The target is a CueP family metal-binding protein from Shewanella.

Target sequence: MLKIISLSLMLTLIISTHADANTTLTQAQEFQSLNHIEAVEQARKWYKNNQNIKVQITSKEISASFSDGSHSSVEIPYDTFFVSIAPWINTTHPCTNHVPTGCTGELINKDMHLVIKDAESGKTIKNEKINTGNDGFIDLWLPRNKTLNVSIHYGSNTEIYLEAKETISTHTGERTCITSMKFKTKNEVRADPNGMDHKAHQ

Starting nanobody (VHH), numbered sequentially along the chain: QVQLVESGGGLVQPGGSLRLSCAASRSVSSFQYVGWYRQAPGKERESVASHITGLSPYYADSVKGRFTISRDNAKNTVYLQMNSLKPEDTAVYYCTTVLDLSDPPSWGQGTQVTVSS

Backbone model:
């Protein structure tokens, strides 16, 4: 959001006066005016809302339905792909197109480590700490037309942690919701009694 | 950090059984991870058995079929049932837990198990 200039005050106020003498923007009109990043952010604020707002995200667009029966959508640029991932231990649900207003992941507000690599080149796309948020999902904007290897680590200790791996596609028409990433134990977690003395072990 | 106190170790003959207990200072149902490690003299500490809530228990190959990890929520205790004990099971056994996998683990002080004639 931002292109705030010395004239920002006058530009924001004038935009709304010329055609709306006695009307205000509907929720559908306000949503349609957002870019794709802002639209997902707004949809996330409507998580489990009591206004009967539903948002669905496909590879091409972010679509919203409102309680008055109105609809609007925001297009996703041709070079970027939205995907949302809910890694899990015990339970999950089938999901093809992400519904940020209603989809709930098991692991809420958990810190994790995310690594994404291009499956063909091995180049690292992301390597960062992330949080699953209030809905248990990790929202990502990724390059389109790629096959990507996703790895998520859950646990702050190198000896006791969980790992989930998946290969995903960001080609047009592919799913925007990933619920196939089940955590597995690293079955062999051993403390090395000489680990502090084994500096060459890296 | 959670306080952990192991007990139930001792001297036992080969083929015998012991049950180790790990008393916790808070509810064991709240732990995402519970585990038992052991360390023999001159050896690295190794994982023996563990359980992450929602997954199958893990057992080291050397103890599969002989050892069983369990939790007793009413007693706030984690157990290691050790059957068919062998001299190679001789070690100090440590209990460890994690409330949330994002947290560092808590460790007990250990209990000695000795398997000999």
């Amino acid at each position: 959001m931002l292109k705030i200039i010395s004239l920002s005050l006058m530009l924001t106020l004038i935009i709304s006066t010329h055609a709306d003498a006695n009307t205000t923007l509907t929720q559908a009109q306000e949503f349609q005016s957002l870019n794709h990043i802002e639209a997902v952010e707004q949809a996330r604020k409507w998580y489990k809302n009591n206004q009967n707002i539903k948002v669905q995200i496909t590879s091409k667009e972010i679509s919203a339905s409102f309680s008055d029966g109105s609809h609007s959508s925001v297009e996703i640029p041709y070079d970027t792909f939205f995907v949302s991932i809910a890694p899990w231990i015990n339970t999950t649900h089938p999901c093809t197109n992400h519904v940020p207003t209603g989809c709930t992941g098991e692991l809420i507000n958990k810190d994790m480590h995310l690594v994404i690599k291009d499956a063909e080149s091995g180049k690292t796309i992301k390597n960062e700490k992330i949080n699953t948020g209030n809905d248990g999902f990790i929202d990502l904007w990724l390059p389109r037309n790629k096959t990507l290897n996703v790895s998520i680590h859950y646990g702050s200790n190198t000896e006791i942690y969980l790992e989930a791996k998946e290969t995903i596609s960001t080609h047009t028409g592919e799913r925007t919701c990933i619920t196939s990433m089940k955590f597995k134990t690293k079955n062999e977690v051993r403390a090395d009694p000489n680990g502090m003395d084994h500096k060459a072990h890296q | 950090q959670v306080q952990l106190v192991e007990s139930g170790g001792g001297l036992v003959q080969p083929g015998g059984s012991l049950r180790l207990s790990c008393a916790a200072s808070r509810s064991v149902s709240s732990f995402q991870y519970v585990g038992w490690y052991r360390q023999a003299p001159g050896k690295e500490r190794e994982s023996v058995a563990s359980h992450i809530t929602g997954l199958s228990p893990y057992y080291a190959d050397s103890v599969k079929g002989r050892f069983t990890i369990s939790r007793d929520n009413a007693k706030n205790t984690v157990y290691l049932q050790m059957n068919s004990l062998k001299p190679e099971d001789t070690a100090v056994y440590y209990c460890t837990t994690v409330l949330d996998l994002s947290d560092p683990p808590s460790w007990g002080q250990g209990t000695q198990v000795t398997v000999s004639s």

All structures and binding changes here are computed from modelled interfaces, and none has been measured.

The first variant is D100N, and predicted affinity falls. In the starting design, D100 in CDR3 forms a salt bridge with the target's K110 and a hydrogen bond to the target's Y154. Asparagine is almost the same size and can still hydrogen bond, but it is neutral, and the variant has no reliable docked position. The likely lesson is that the negative charge matters here. The starting design remains the parent sequence.

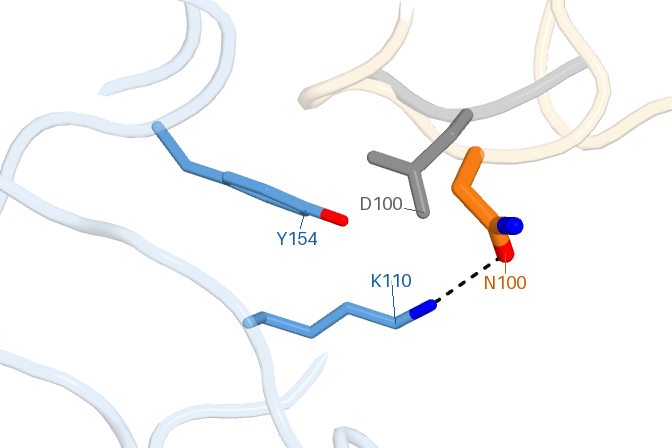
D100N beside the target's K110 and Y154, with the old side chain in gray, the new one in orange and target residues in blue. In every panel, a dashed line is a polar contact in that particular model; the text goes by what most predictions agree on, which may be fewer bonds.

L101H is predicted to weaken binding. This CDR3 leucine lies against the target's Y154 and L162, while its backbone hydrogen bonds to the backbone of the target's S156. Histidine puts a flat, polar ring where a nonpolar branch was, which probably suits that greasy patch poorly. The complex can no longer be modelled with confidence, and leucine stays.

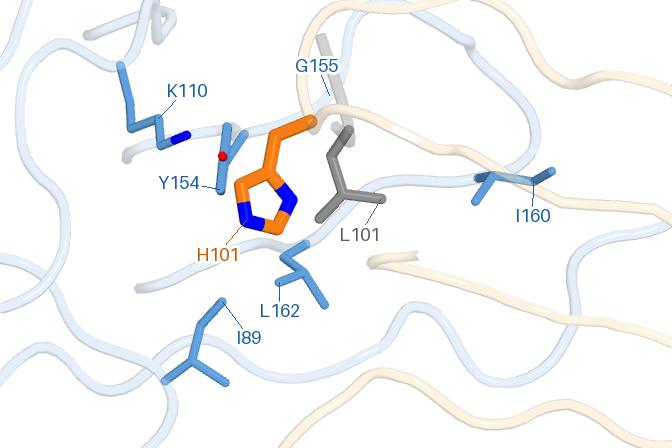
L101H overlaid on the parent's pose, near target residues I89, K110, Y154, G155, I160 and L162.

With P104R, predicted binding is weaker. P104, also in CDR3, only grazes the target's S156, so lost contacts hardly explain why the variant finds no dependable placement. Proline restricts the backbone and may help shape the loop, or arginine's bulk and charge may be unwelcome. The mutation is dropped.

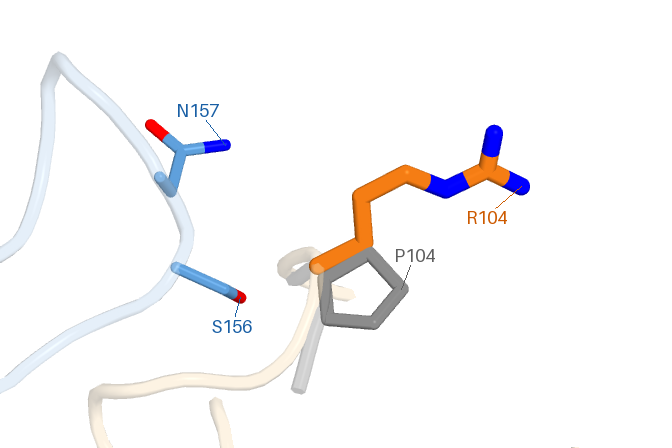
P104R superimposed on the parent's pose, with the target's S156 and N157.

Y58E gives a large predicted gain. The CDR2 tyrosine rested against the target's N187 and hydrogen bonded to its backbone. Glutamate hydrogen bonds to both T185 and N187 on the target and fits against both. A flexible side chain ending in two acceptor oxygens plausibly suits this polar pair, even with the like charge of the target's E188 nearby.

The whole nanobody also shifts. Its Y33 trades the target's I160 for Y161, its L101 picks up Y161 too, and its S102 loses a backbone hydrogen bond to the target's S156. Some of the gain may therefore come from the new seating. This variant becomes the parent sequence.

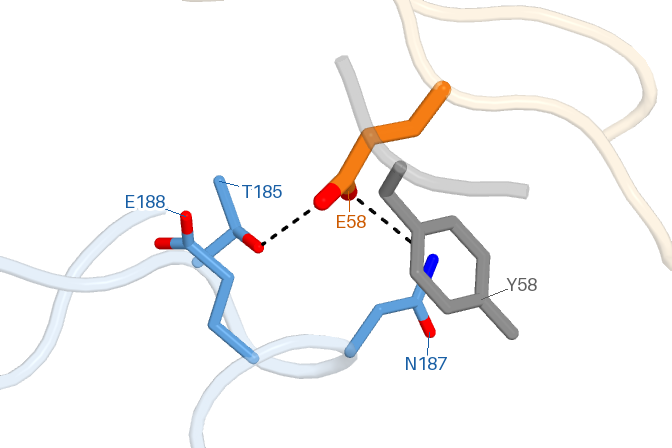
Y58E with the target's T185, N187 and E188.

S56P leaves predicted affinity essentially unchanged. Neither serine nor proline at this CDR2 position makes a lasting contact with the target. The loop seems to accept the stiffer residue without benefiting from it, so the parent keeps serine.

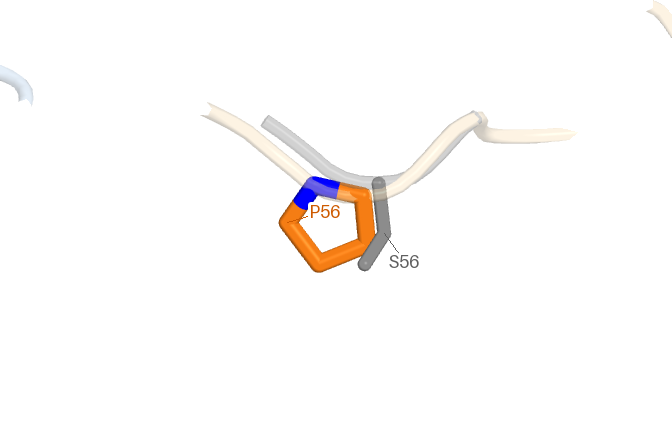
S56P, with no target residue close enough to be drawn.

Predicted affinity rises with Q32M. The CDR1 glutamine both hydrogen bonded to the target's Y154 and packed against it, and methionine keeps only the packing. A flexible, nonpolar side chain may be the better partner for the aromatic ring, since it costs less to take out of water than an amide does.

Other contacts move as well. The binder's Y33 and V98 now lie against the target's I160, the binder's framework Y37 hydrogen bonds to the target's E159, and the contacts of Y33 and L101 with the target's Y161 disappear. These changes may contribute too. The parent sequence now carries Q32M+Y58E.

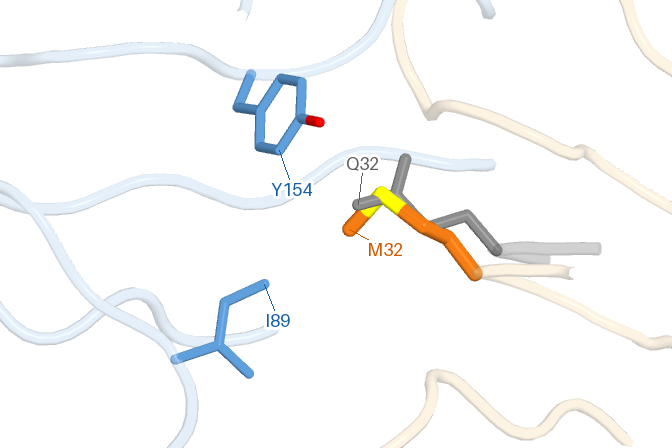
Q32M beside the target's I89 and Y154.

G54S+D100Q+L101R brings a large predicted loss. G54 in CDR2 only brushed the target's N90, but the other two mutations hit central contacts. Glutamine removes the charge that paired with the target's K110, and arginine puts a positive charge where leucine met the target's Y154 and L162. No trustworthy complex emerges. Both CDR3 changes are plausible causes, though their shares cannot be separated, and the parent is kept.

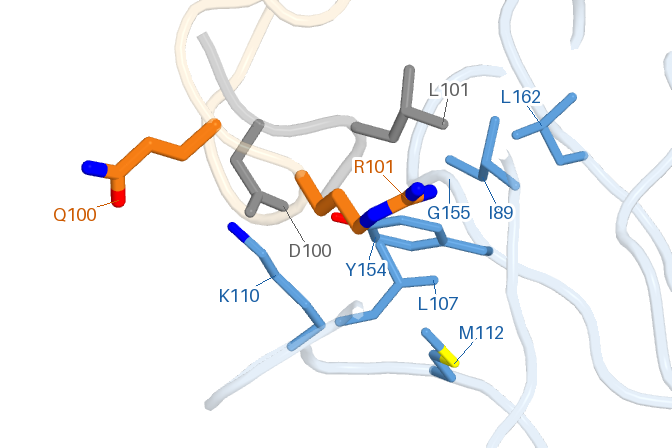
D100Q and L101R overlaid on the parent's pose, among target residues I89, L107, K110, M112, Y154, G155 and L162.

For Y33L+G54F+D100P, predicted binding is much weaker. Leucine replaces the CDR1 ring that lay on the target's I160, and phenylalanine adds a bulky group where glycine had none. Proline at 100 can supply neither the salt bridge to the target's K110 nor the side-chain hydrogen bond to its Y154. The binding mode becomes uncertain, and any of the three could be responsible. None is carried forward.

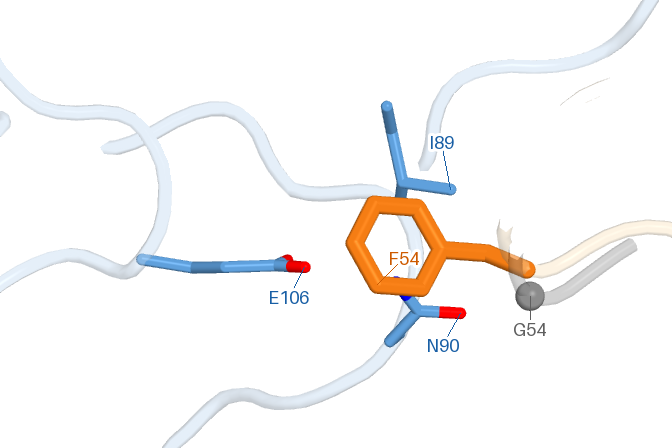
G54F placed on the parent's pose, near the target's I89, N90 and E106.

E58S lowers predicted affinity. Glutamate hydrogen bonded to and packed against the target's T185 and N187, whereas serine scarcely reaches either. Serine also removes the possible repulsion from the target's E188, yet that does not make up the difference. Taken with the original tyrosine, this suggests the position needs both reach and a polar tip able to engage the two residues. Glutamate stays.

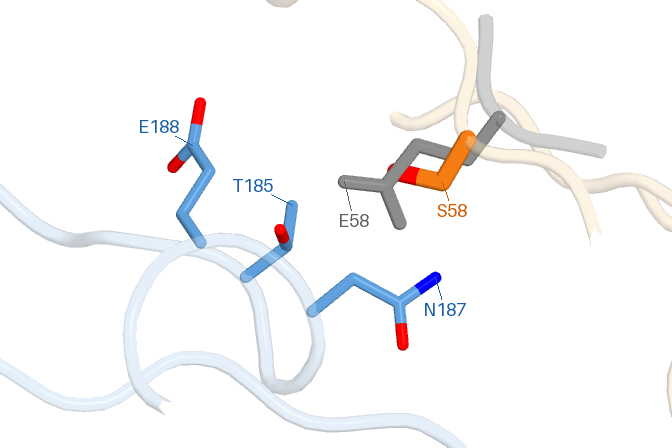
E58S with the target's T185, N187 and E188.

V98A+S102V+P105Q, all in CDR3, makes little difference to predicted binding. Alanine at 98 gives up valine's contact with the target's I160. Valine at 102 keeps the backbone hydrogen bond to the target's S156, which serine had regained in the parent, and adds packing against the target's Y154 and G155. Glutamine at 105 touches the target's I160, as proline did, and hydrogen bonds to its N157.

Elsewhere, the binder's L55 gains contact with the target's L162, and the binder's D103 loses a backbone hydrogen bond to S156. Gains and losses appear to cancel, and the parent sequence is unchanged.

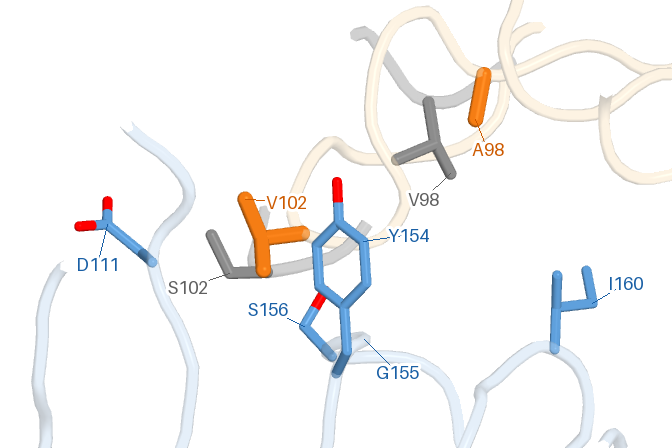
S102V and V98A with target residues D111, Y154, G155, S156 and I160.

V98A+S102V+P105L is predicted to strengthen binding. As in the previous variant, A98 has no steady partner, V102 fits against the target's Y154 and G155, and the same changes appear at the binder's L55 and D103. Leucine at 105 packs against the target's I160, without glutamine's hydrogen bond to N157.

The two variants differ only at 105, so leucine is favored over glutamine in this background, probably because a nonpolar side chain is a better match for isoleucine. That does not show what P105L would do alone, or whether the other two mutations help. All three join the parent sequence.

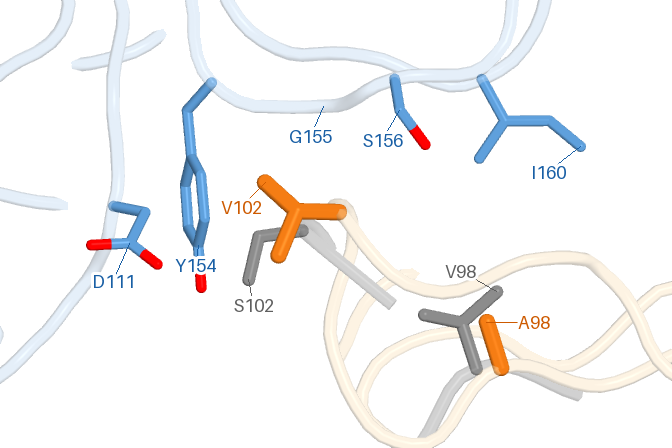
S102V and V98A in the variant containing P105L, with target residues D111, Y154, G155, S156 and I160.

Predicted affinity falls sharply with Y33R+I52L+D100F. Arginine brings a charge to the position that covered the target's I160, and leucine changes the branching of the CDR2 side chain that touched the target's L162. Phenylalanine leaves the target's K110 without its acidic partner. The nanobody has no convincing placement, so the individual effects are unknown, although losing the aspartate again fits the D100N result. The parent stands.

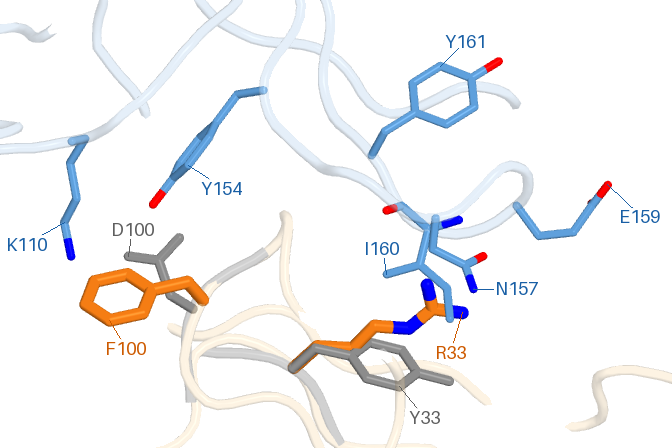
D100F and Y33R superimposed on the parent's pose, with target residues K110, Y154, N157, E159, I160 and Y161.

Y33I+L55F+L101N is predicted to weaken binding greatly. All three original side chains made nonpolar contacts with the target: Y33 with I160, L55 with I89 and L162, and L101 with Y154 and L162. The first two mutations change the shape of that packing surface, and the third makes part of it polar. The resulting complex is too uncertain to assign the loss to any one of them, and all are discarded.

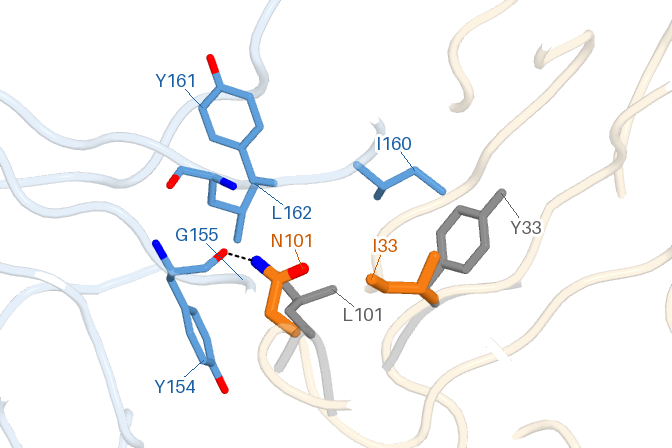
L101N and Y33I with target residues Y154, G155, I160, Y161 and L162.

With V102T, predicted binding stays about level. Threonine has valine's branched shape, with a hydroxyl in place of one methyl group. It makes the same contacts with the target's Y154 and G155 and the same backbone hydrogen bond to S156. Shape seems to count for more than strict hydrophobicity here. The parent retains valine.

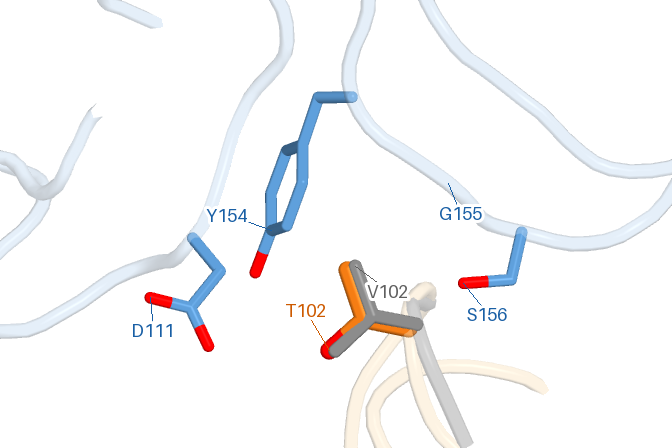
V102T beside target residues D111, Y154, G155 and S156.

Y33F+D100I+L101K produces a steep predicted loss. Phenylalanine keeps the ring that met the target's I160 and removes only a hydroxyl. The other changes are more drastic: isoleucine cannot form the salt bridge to the target's K110, and lysine carries a charge into the patch formed by the target's Y154 and L162. No binding mode is predicted with confidence. The CDR3 mutations are the likelier culprits, but Y33F is untested alone. The parent is retained.

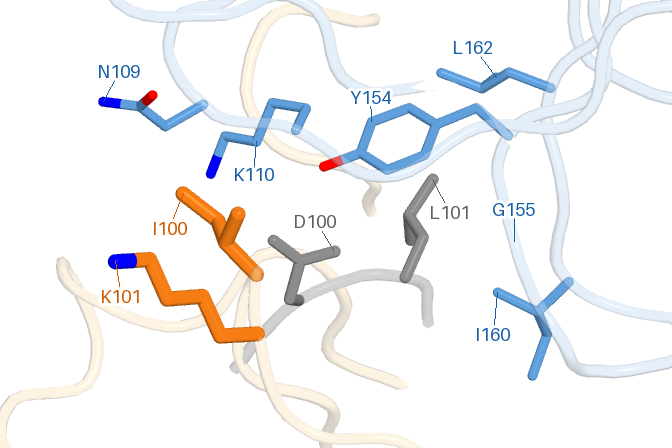
L101K and D100I overlaid on the parent's pose, near target residues N109, K110, Y154, G155, I160 and L162.

With L101N alone, predicted binding is far weaker, and again the nanobody cannot be placed reliably. Asparagine is close to leucine in size and could in principle make the same backbone hydrogen bond to the target's S156. That points to the loss of nonpolar packing against the target's Y154 and L162, in agreement with the histidine result. Leucine is kept.

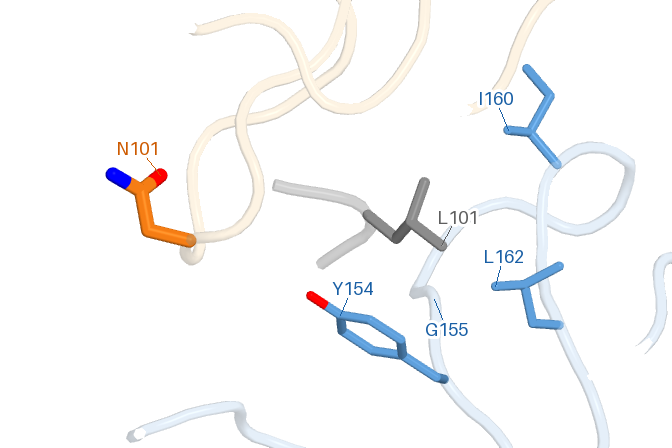
L101N placed on the parent's pose, with target residues Y154, G155, I160 and L162.

The best design overall is Q32M+Y58E+V98A+S102V+P105L. Its predicted binding is far stronger than that of the starting nanobody, and its interface is modelled with confidence.

Final sequence: QVQLVESGGGLVQPGGSLRLSCAASRSVSSFMYVGWYRQAPGKERESVASHITGLSPEYADSVKGRFTISRDNAKNTVYLQMNSLKPEDTAVYYCTTALDLVDPLSWGQGTQVTVSS

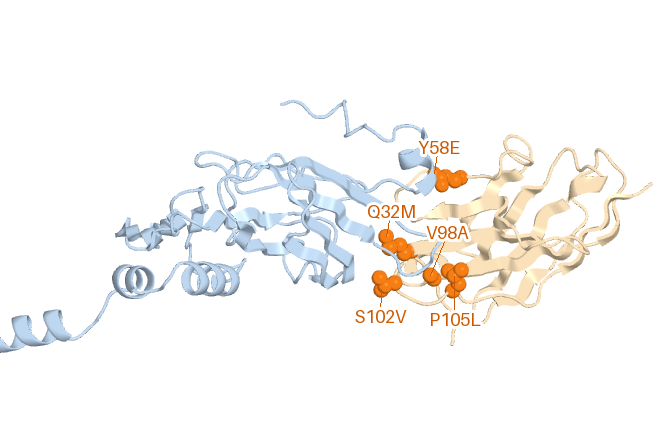
The whole final complex, with the target in pale blue, the binder in pale orange and the side chains that differ from the start as orange spheres.

Against this target, the predictions favor a CDR3 anchored by aspartate at 100, paired with the target's K110 and Y154, and leucine at 101, lying against the target's Y154 and L162. In CDR2 they favor glutamate at 58, which reaches the target's T185 and N187.

Around those positions, mostly nonpolar packing is preferred. Methionine at 32 meets the target's Y154, a small branched valine or threonine at 102 fits its Y154 and G155, and leucine at 105 covers its I160. The binder's Y33, I52 and L55 complete the contact with the target's I160, L162 and I89. They were changed only in combinations, so their exact requirements remain open.

The predictions argue against removing the charge at 100, putting a polar or charged side chain at 101, shortening 58 to serine, or replacing the proline at 104 with arginine.